Q: The target is a TetR family transcriptional regulator from Gammaproteobacteria: MTTQSQESRRIVASLAHRVGPNADSARIAQALATTLQDMDAALAPIIGNQGVVALYRRSLHLCTARHPQFAATCASVPASMDVLALGSVLVEQSDADALLFSEVMLTIFYELLTTLIGPSLTARLLRDVWGPSLSDTPSQEISP

The starting binder is a nanobody, numbered sequentially along its chain: EVQLVESGGGLVQAGGSLRLSCVASGIDVENGIIAWYRQPPGNERDWVATIFSEFTNYADSVKGRFTVSRDNAKNTLYLQMNSLEPEDTATYYCWDFMNDIWGQGTLVTVSS

The predicted pose of the binder on its target:
């Protein structure tokens, strides 16, 4: 079991938490957009806006290559990381397809970031992207 | 028609230095996203370092010993390798992130 496999599970869990039970494609699209915005905020100060856009564009390409059923979806999404345009494309999909696409996109994005800047920095920069989603559960503990 | 050609490898004693070159064509290294990888004998390719725009980062095993740089006029990236160790023995590749293109590699052998 590698760190990458564990991180894939965290990505899926974080998205599931943001989406909630019985989500439709519109809710899934909002969750993906929020996650991408959080990733942009965490990454852009370190790798620059161009680096984030490059990761996004490459992720769309690999999504199509690995999952040809998303070719039309990926072709409809602008390469400029326009989360509103992405949301508009996803709301036209079935709920199952919107969720799978979102999970695949985020997983590929994480993998590409790891190949580009290494696993340690990737995990550190994205810790709060996954952590707030997972740690926003029950009341926090009170110090003495 | 993106091509990357590595050179500068060779045999060097431990503690020595080498500078590797990666000459690009079909892309502009100034605006490219390019990484160095290495493949030790009998092993998988390992990430070494990445440079693009003002960003650089290095694998923990090479931090402080290796430096990436570029010469935009020559469309070339460099990997300066200092304080070489036998564990640095590998074929070194440059890789273009956007086009998924690898160079042919250059062999570095570090003798003890």
């Amino acid at each position: 079991m590698t760190t990458q496999s564990q991180e894939s599970r965290r990505i899926v869990a974080s998205l599931a938490h943001r989406v909630g039970p019985n989500a439709d494609s519109a809710r899934i699209a909002q969750a993906l957009a929020t996650t991408l915005q959080d990733m942009d905020a965490a990454l852009a100060p370190i790798i620059g806006n161009q680096g984030v856009v490059a990761l996004y564009r490459r992720s769309l390409h690999l999504c199509t290559a690995r999952h040809p059923q998303f070719a039309a979806t990926c072709a409809s999404v602008p390469a400029s990381m326009d989360v509103l345009a992405l949301g508009s494309v996803l709301v036209e999909q079935s709920d199952a397809d919107a969720l799978l696409f979102s999970e695949v996109m985020l997983t590929i994005f994480y993998e590409l970031l790891t190949t580009l800047i290494g696993p340690s920095l990737t995990a550190r920069l994205l810790r709060d992207v996954w952590g707030p989603s997972l740690s926003d559960t029950p009341s926090q503990e009170i110090s003495p | 028609e993106v091509q990357l050609v590595e050179s500068g490898g060779g045999l060097v004693q431990a503690g020595g230095s080498l500078r590797l070159s990666c000459v690009a064509s079909g892309i502009d290294v100034e605006n490219g996203i390019i990484a160095w990888y290495r493949q030790p004998p009998g092993n998988e390719r390992d990430w070494v370092a990445t440079i693009f725009s003002e960003f650089t980062n290095y694998a923990d095993s090479v931090k402080g010993r290796f430096t990436v740089s570029r010469d935009n006029a020559k469309n070339t990236l460099y990997l300066q390798m200092n304080s070489l160790e036998p564990e640095d023995t590998a074929t070194y590749y440059c890789w273009d992130f956007m086009n998924d293109i690898w160079g042919q590699g250059t062999l570095v052998t570090v003798s003890s």

A: Every structure and binding outcome here is computed, not measured.

Q: What is the predicted impact of the binder changes p.Ser53Gly and p.Met98Glu?

A: Predicted binding strength increases, and this variant becomes the reference, the design to beat. In CDR3, Glu98 keeps methionine's contact with target Ala54 and adds a salt bridge to target Arg57. Neither residue at binder position 53 makes steady contact. The charge pair may explain the gain, but neither change is tested alone.

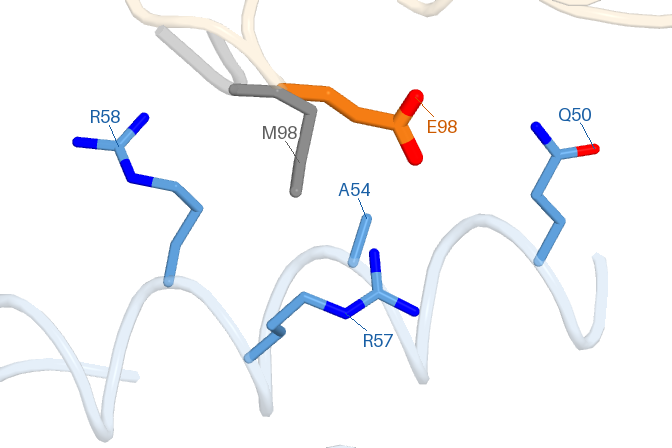
The p.Met98Glu change, old side chain gray and new orange, with target Gln50, Ala54, Arg57 and Arg58 in blue. Here and below, any dashes link polar atoms that lie close in one sampled model; the description keeps to bonds found in a majority of the models.

Q: Do p.Ile33Val and p.Glu98Tyr improve predicted binding?

A: No, the variant is predicted to bind far worse, with no reliable placement on the target. In the reference, binder Ile33 rests against target Leu116. Valine is shorter, and tyrosine lacks the charge to pair with target Arg57, so either change could be responsible.

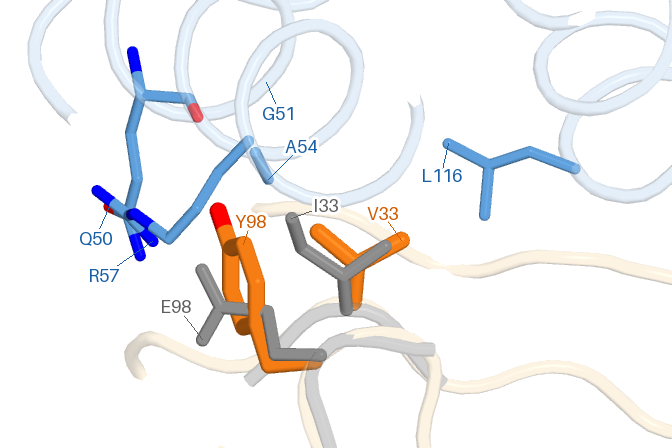
Changes p.Ile33Val and p.Glu98Tyr, overlaid on the earlier pose near target Ala54, Arg57 and Leu116.

Q: How do p.Phe55Leu and p.Asp100Ile change modelled affinity?

A: They probably lower it sharply, and the complex becomes uncertain. Binder Phe55 covers a hydrophobic patch of target Ile46, Ile47, Ile117 and Leu121, while binder Asp100 forms a salt bridge with target Arg58. Reduced coverage and lost charge may both matter.

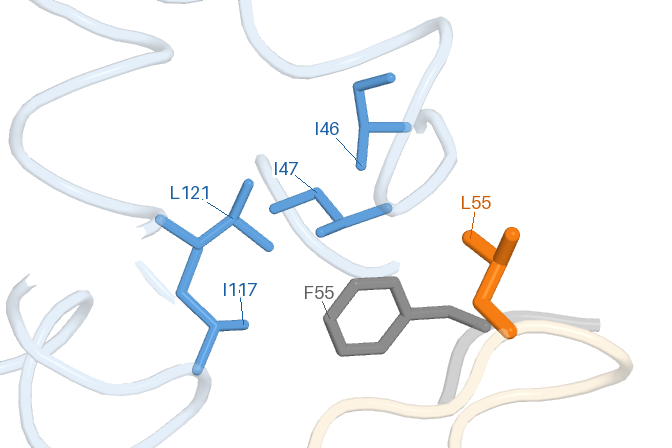
The p.Phe55Leu change, overlaid on the earlier pose beside target Ile46, Ile47, Ile117 and Leu121.

Q: Is the variant with p.Asn57Leu and p.Phe97Tyr predicted to be stronger or weaker than the reference?

A: Much weaker, the prediction says, with no dependable pose. Binder Asn57 hydrogen-bonds to the backbone of target Ile117, which a leucine side chain cannot do. Binder Phe97, in CDR3, nestles among target Ala54, Leu55, Arg58, Leu112 and Leu116, where an added hydroxyl may fit poorly.

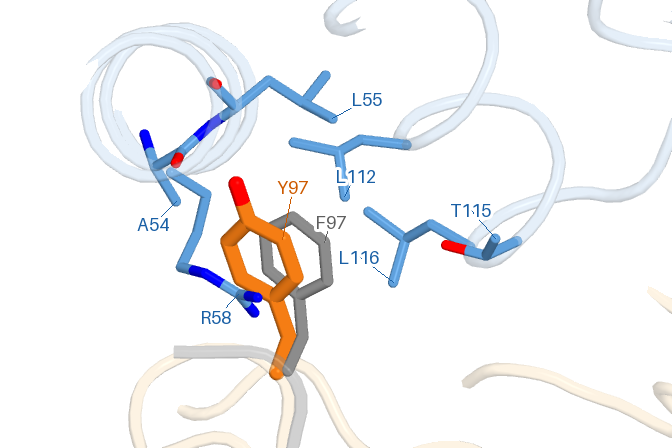
The p.Phe97Tyr change, overlaid on the earlier pose among target Leu55, Leu112 and Leu116.

Q: What does p.Phe97Met do to computed binding strength?

A: Computed strength drops steeply, and no trustworthy pose remains. Methionine is hydrophobic but flexible, which suggests that the target's leucine-lined pocket needs the ring's broad, rigid shape too.

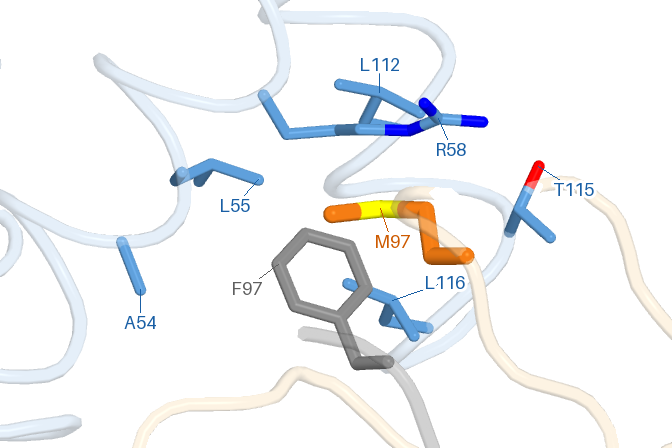
The p.Phe97Met change with target Ala54, Leu55, Arg58 and Leu116.

Q: Are p.Trp95Leu and p.Phe97Ile expected to make it bind better?

A: No, predicted binding is far worse, and the new contacts cannot be assigned. In the reference, binder Trp95 leans on target Thr115, next to the pocket that holds binder Phe97. Shrinking both aromatic residues plausibly leaves gaps.

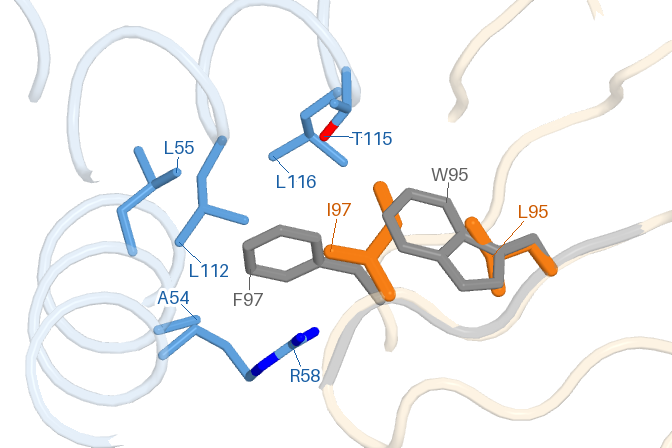
Changes p.Trp95Leu and p.Phe97Ile, overlaid on the earlier pose near target Leu112, Thr115 and Leu116.

Q: How does p.Phe97Tyr alone affect predicted affinity?

A: It probably lowers it greatly, leaving the binder without a convincing placement even with its Asn57 intact. The extra hydroxyl may crowd the pocket or be buried without a hydrogen-bond partner.

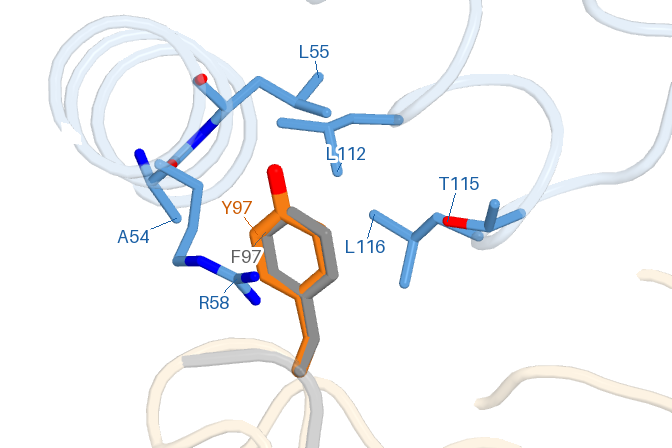
The p.Phe97Tyr change, overlaid on the earlier pose beside target Ala54, Arg58 and Leu112.

Q: Is the p.Thr50Ile variant modelled as a stronger or weaker binder?

A: It is modelled as far weaker, with its position unresolved. Binder Thr50, in CDR2, touches target Leu116 and hydrogen-bonds to its backbone. Isoleucine removes the hydroxyl and adds bulk, either of which could disrupt that fit.

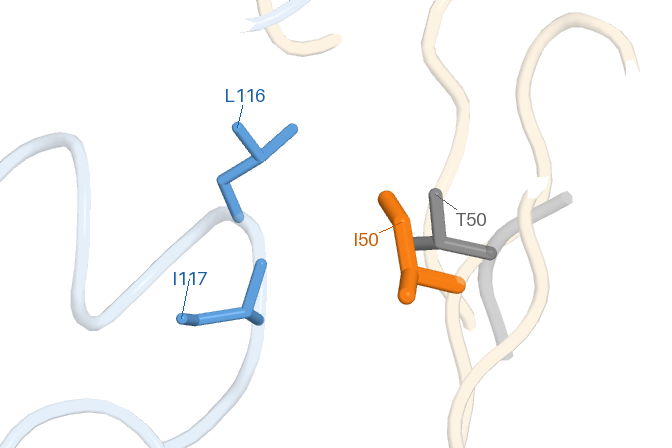
The p.Thr50Ile change beside target Leu116 and Ile117.

Q: What is the impact of p.Asn57Leu with p.Phe97Ile?

A: Expected binding strength decreases sharply, and no clear pose emerges. The binder gives up both the amide that bonds to target Ile117 and the pocket-filling ring, so their effects cannot be separated.

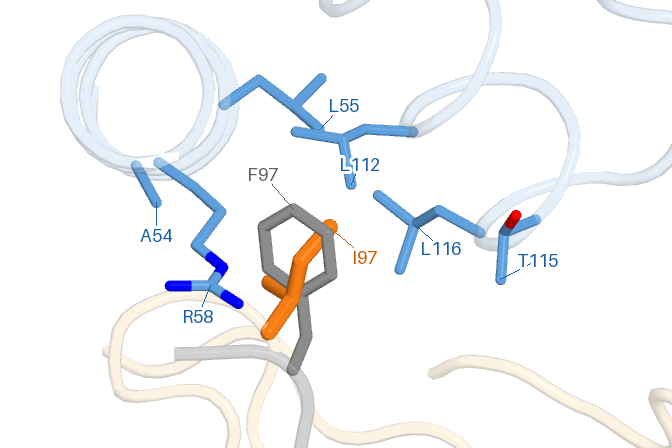
The p.Phe97Ile change among target Leu55, Arg58, Leu112 and Leu116.

Q: Does p.Phe97Leu give better predicted binding?

A: No, the prediction is far worse, with no settled arrangement. Leucine matches the greasy character of the target's pocket but presumably cannot fill it as phenylalanine does.

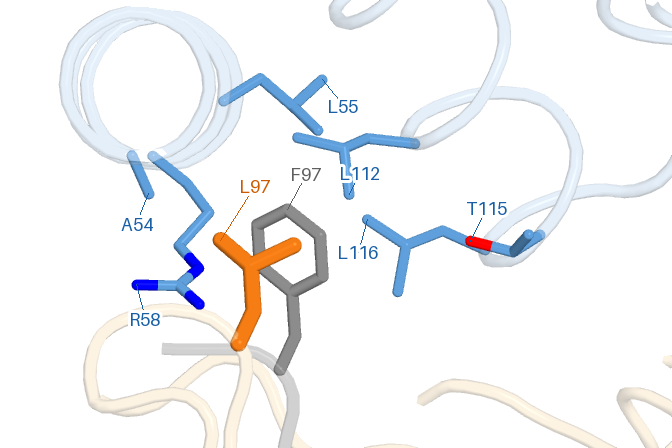
The p.Phe97Leu change with target Ala54, Leu55, Leu112 and Leu116.

Q: How does p.Asp100Gly alter computed affinity?

A: It probably lowers it a great deal, and the pose becomes unreliable. Binder Asp100 lies against target Arg58 and pairs with its charge. Glycine has no side chain for either job and may also loosen CDR3.

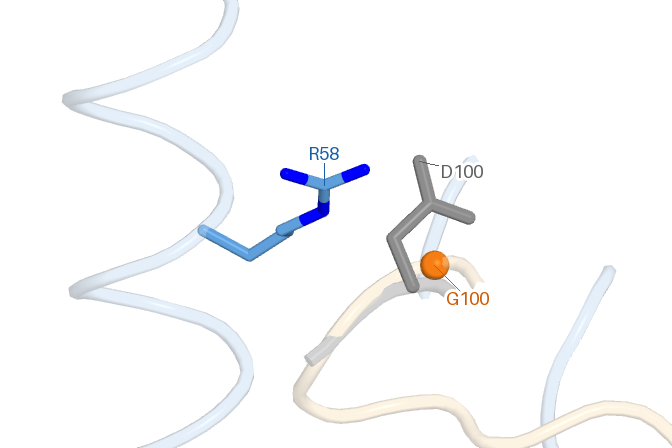
The p.Asp100Gly change beside target Arg58.

Q: Is the p.Phe52Ile variant expected to be stronger or weaker than the reference?

A: Far stronger by prediction, and it becomes the reference. In CDR2, Ile52 touches target Ile47 and Leu116, just as phenylalanine does, so the contacts do not explain the gain. The smaller side chain may simply fit more comfortably.

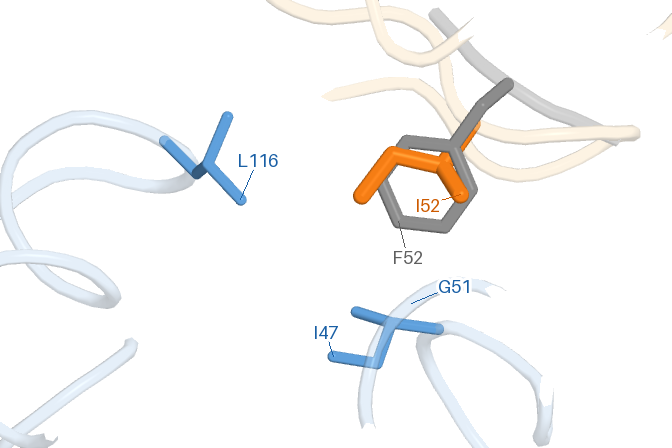
The p.Phe52Ile change with target Ile47, Gly51 and Leu116.

Q: What effect does p.Ile33Thr have?

A: Predicted binding strength falls steeply. In CDR1, Thr33 still reaches target Leu116, but a smaller, more polar residue is probably a poorer partner for leucine. Keeping a contact does not guarantee keeping its value.

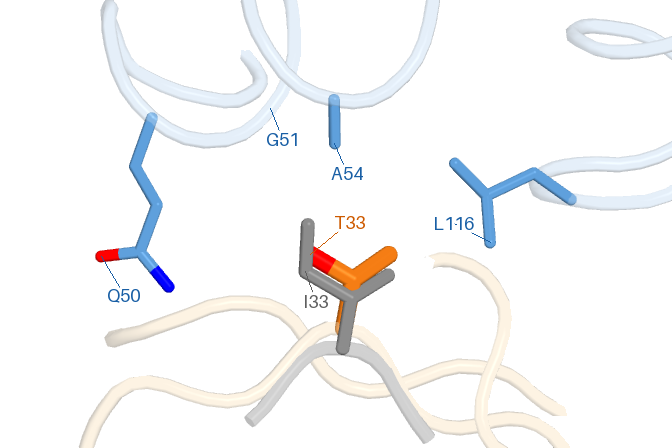
The p.Ile33Thr change near target Gln50, Gly51, Ala54 and Leu116.

Q: With Ile52 now in the binder, does p.Phe97Leu improve modelled binding?

A: No, modelled binding is again far worse, though this time there is a pose to inspect. Leucine keeps target Ala54, Leu55 and Leu116 but loses Leu112 and Arg58, including the hydrogen bond from its own backbone to that arginine. Elsewhere, binder Asn31 and Tyr37 lose hydrogen bonds to target Gln50 and Thr115, respectively. Binder Trp95 shifts from target Thr115 to Leu116, while binder Trp47 picks up Thr115. The ring seems to seat the wider interface.

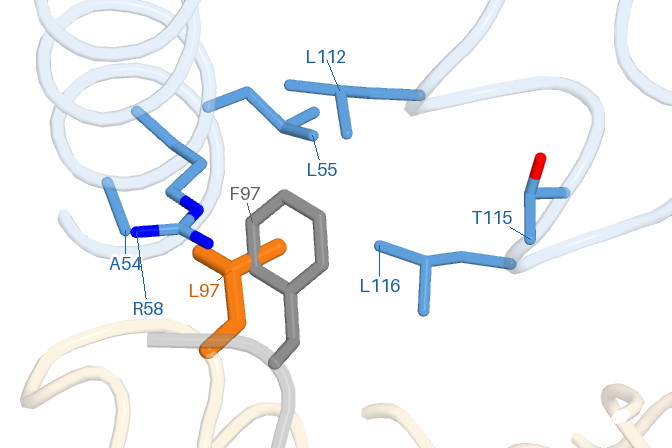
The p.Phe97Leu change among target Arg58, Leu112, Thr115 and Leu116.

Q: How does p.Asn57Phe change predicted affinity?

A: It probably raises it, and this variant becomes the reference. Binder position 57 trades its hydrogen bond to the backbone of target Ile117 for packing against target Ile46, Ile47 and Ile117, while keeping Leu121. Binder Phe55 cedes target Ile117 and Leu121. Covering this hydrophobic patch with the new ring apparently outweighs those losses.

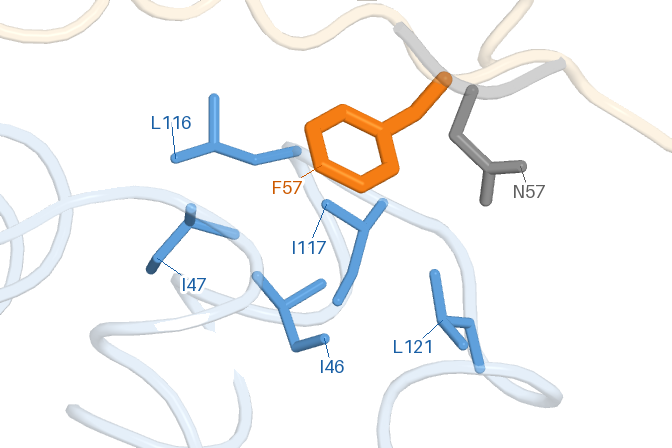
The p.Asn57Phe change beside target Ile46, Ile47, Ile117 and Leu121.

Q: Do p.Gly32Ala and p.Ile52Leu give a stronger or weaker predicted binder?

A: Neither: it is predicted to be about on par, so the reference stays. Binder position 32 only grazes target Gln50 either way. Binder Ile52 now contacts just target Ile47, and leucine keeps that contact and adds target Gly51, without evident benefit.

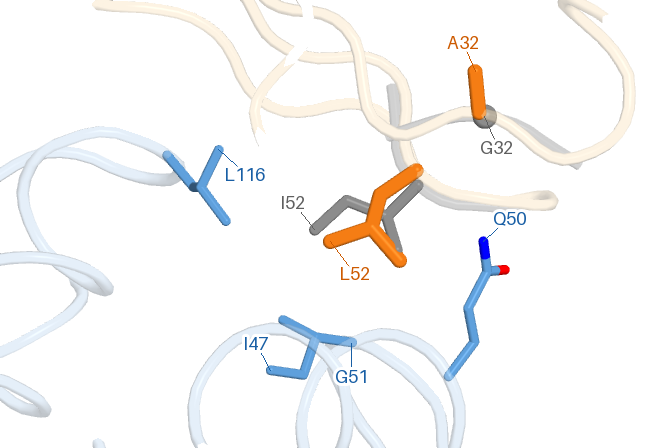
Changes p.Gly32Ala and p.Ile52Leu with target Ile47, Gln50 and Gly51.

Q: What is the impact of p.Phe57His?

A: Computed binding strength is essentially unaffected, and the reference keeps Phe57. Histidine retains target Ile46 and Ile117, loses Ile47 and Leu121, and hydrogen-bonds to the Ile46 backbone. Binder Phe55 also gains target Pro45. These additions may offset the lost packing.

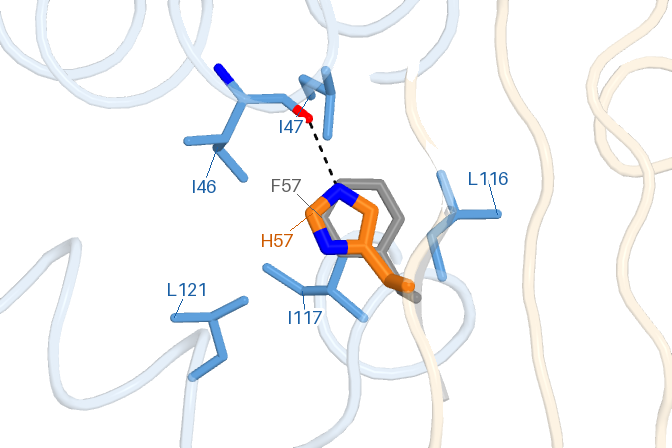
The p.Phe57His change near target Ile46, Ile47, Ile117 and Leu121.

Q: Do p.Ile52Glu and p.Phe97Ser make predicted binding better?

A: No, it is predicted to be far worse, with no credible pose. Glutamate would bring a charge against hydrophobic target Ile47, and serine would leave the pocket largely empty. Either could account for the result.

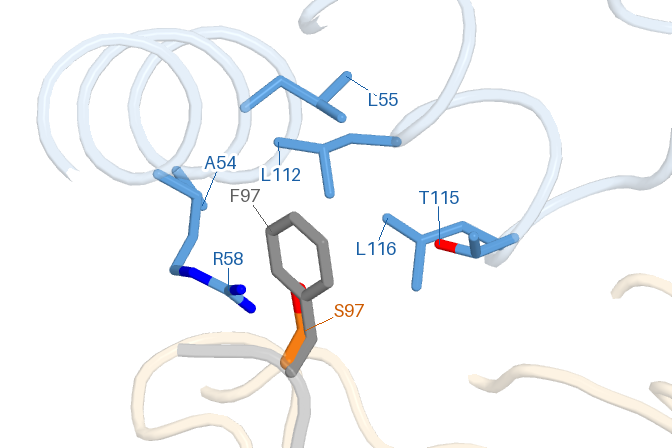
The p.Phe97Ser change, overlaid on the earlier pose among target Leu55, Leu112 and Leu116.

Q: Which design comes out best overall?

A: The one carrying p.Phe52Ile, p.Ser53Gly, p.Asn57Phe and p.Met98Glu. It has a confidently modelled interface and is predicted to bind far better than the start: EVQLVESGGGLVQAGGSLRLSCVASGIDVENGIIAWYRQPPGNERDWVATIIGEFTFYADSVKGRFTVSRDNAKNTLYLQMNSLEPEDTATYYCWDFENDIWGQGTLVTVSS

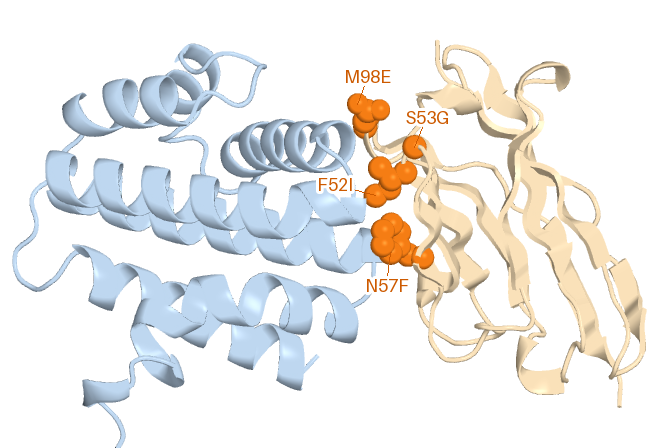
The final complex, target pale blue and binder pale orange, with side chains that differ from the start as orange spheres.

Q: What does this target want from a binder?

A: The predictions favor well-fitted hydrophobic side chains supported by polar anchors. Binder Phe97 suits the pocket around target Leu55, Leu112 and Leu116, and binder Ile33 suits target Leu116. Binder position 52 favors isoleucine over phenylalanine, with leucine apparently tolerated. At binder position 57, a phenylalanine or histidine ring joins Phe55 on the patch around target Ile46.

They also favor keeping binder Asp100 against target Arg58 and binder Thr50 on the backbone of target Leu116. Framework Tyr37 and Trp47 bond to the target's backbone too, but are never varied, and binder Trp95 is never changed alone. The value of binder Glu98 is less certain, since its salt bridge is absent from the final model.

The changes to avoid, by these predictions, are replacing binder Phe97 even conservatively, making position 33 smaller and polar, and stripping the polar groups from Thr50 or Asp100.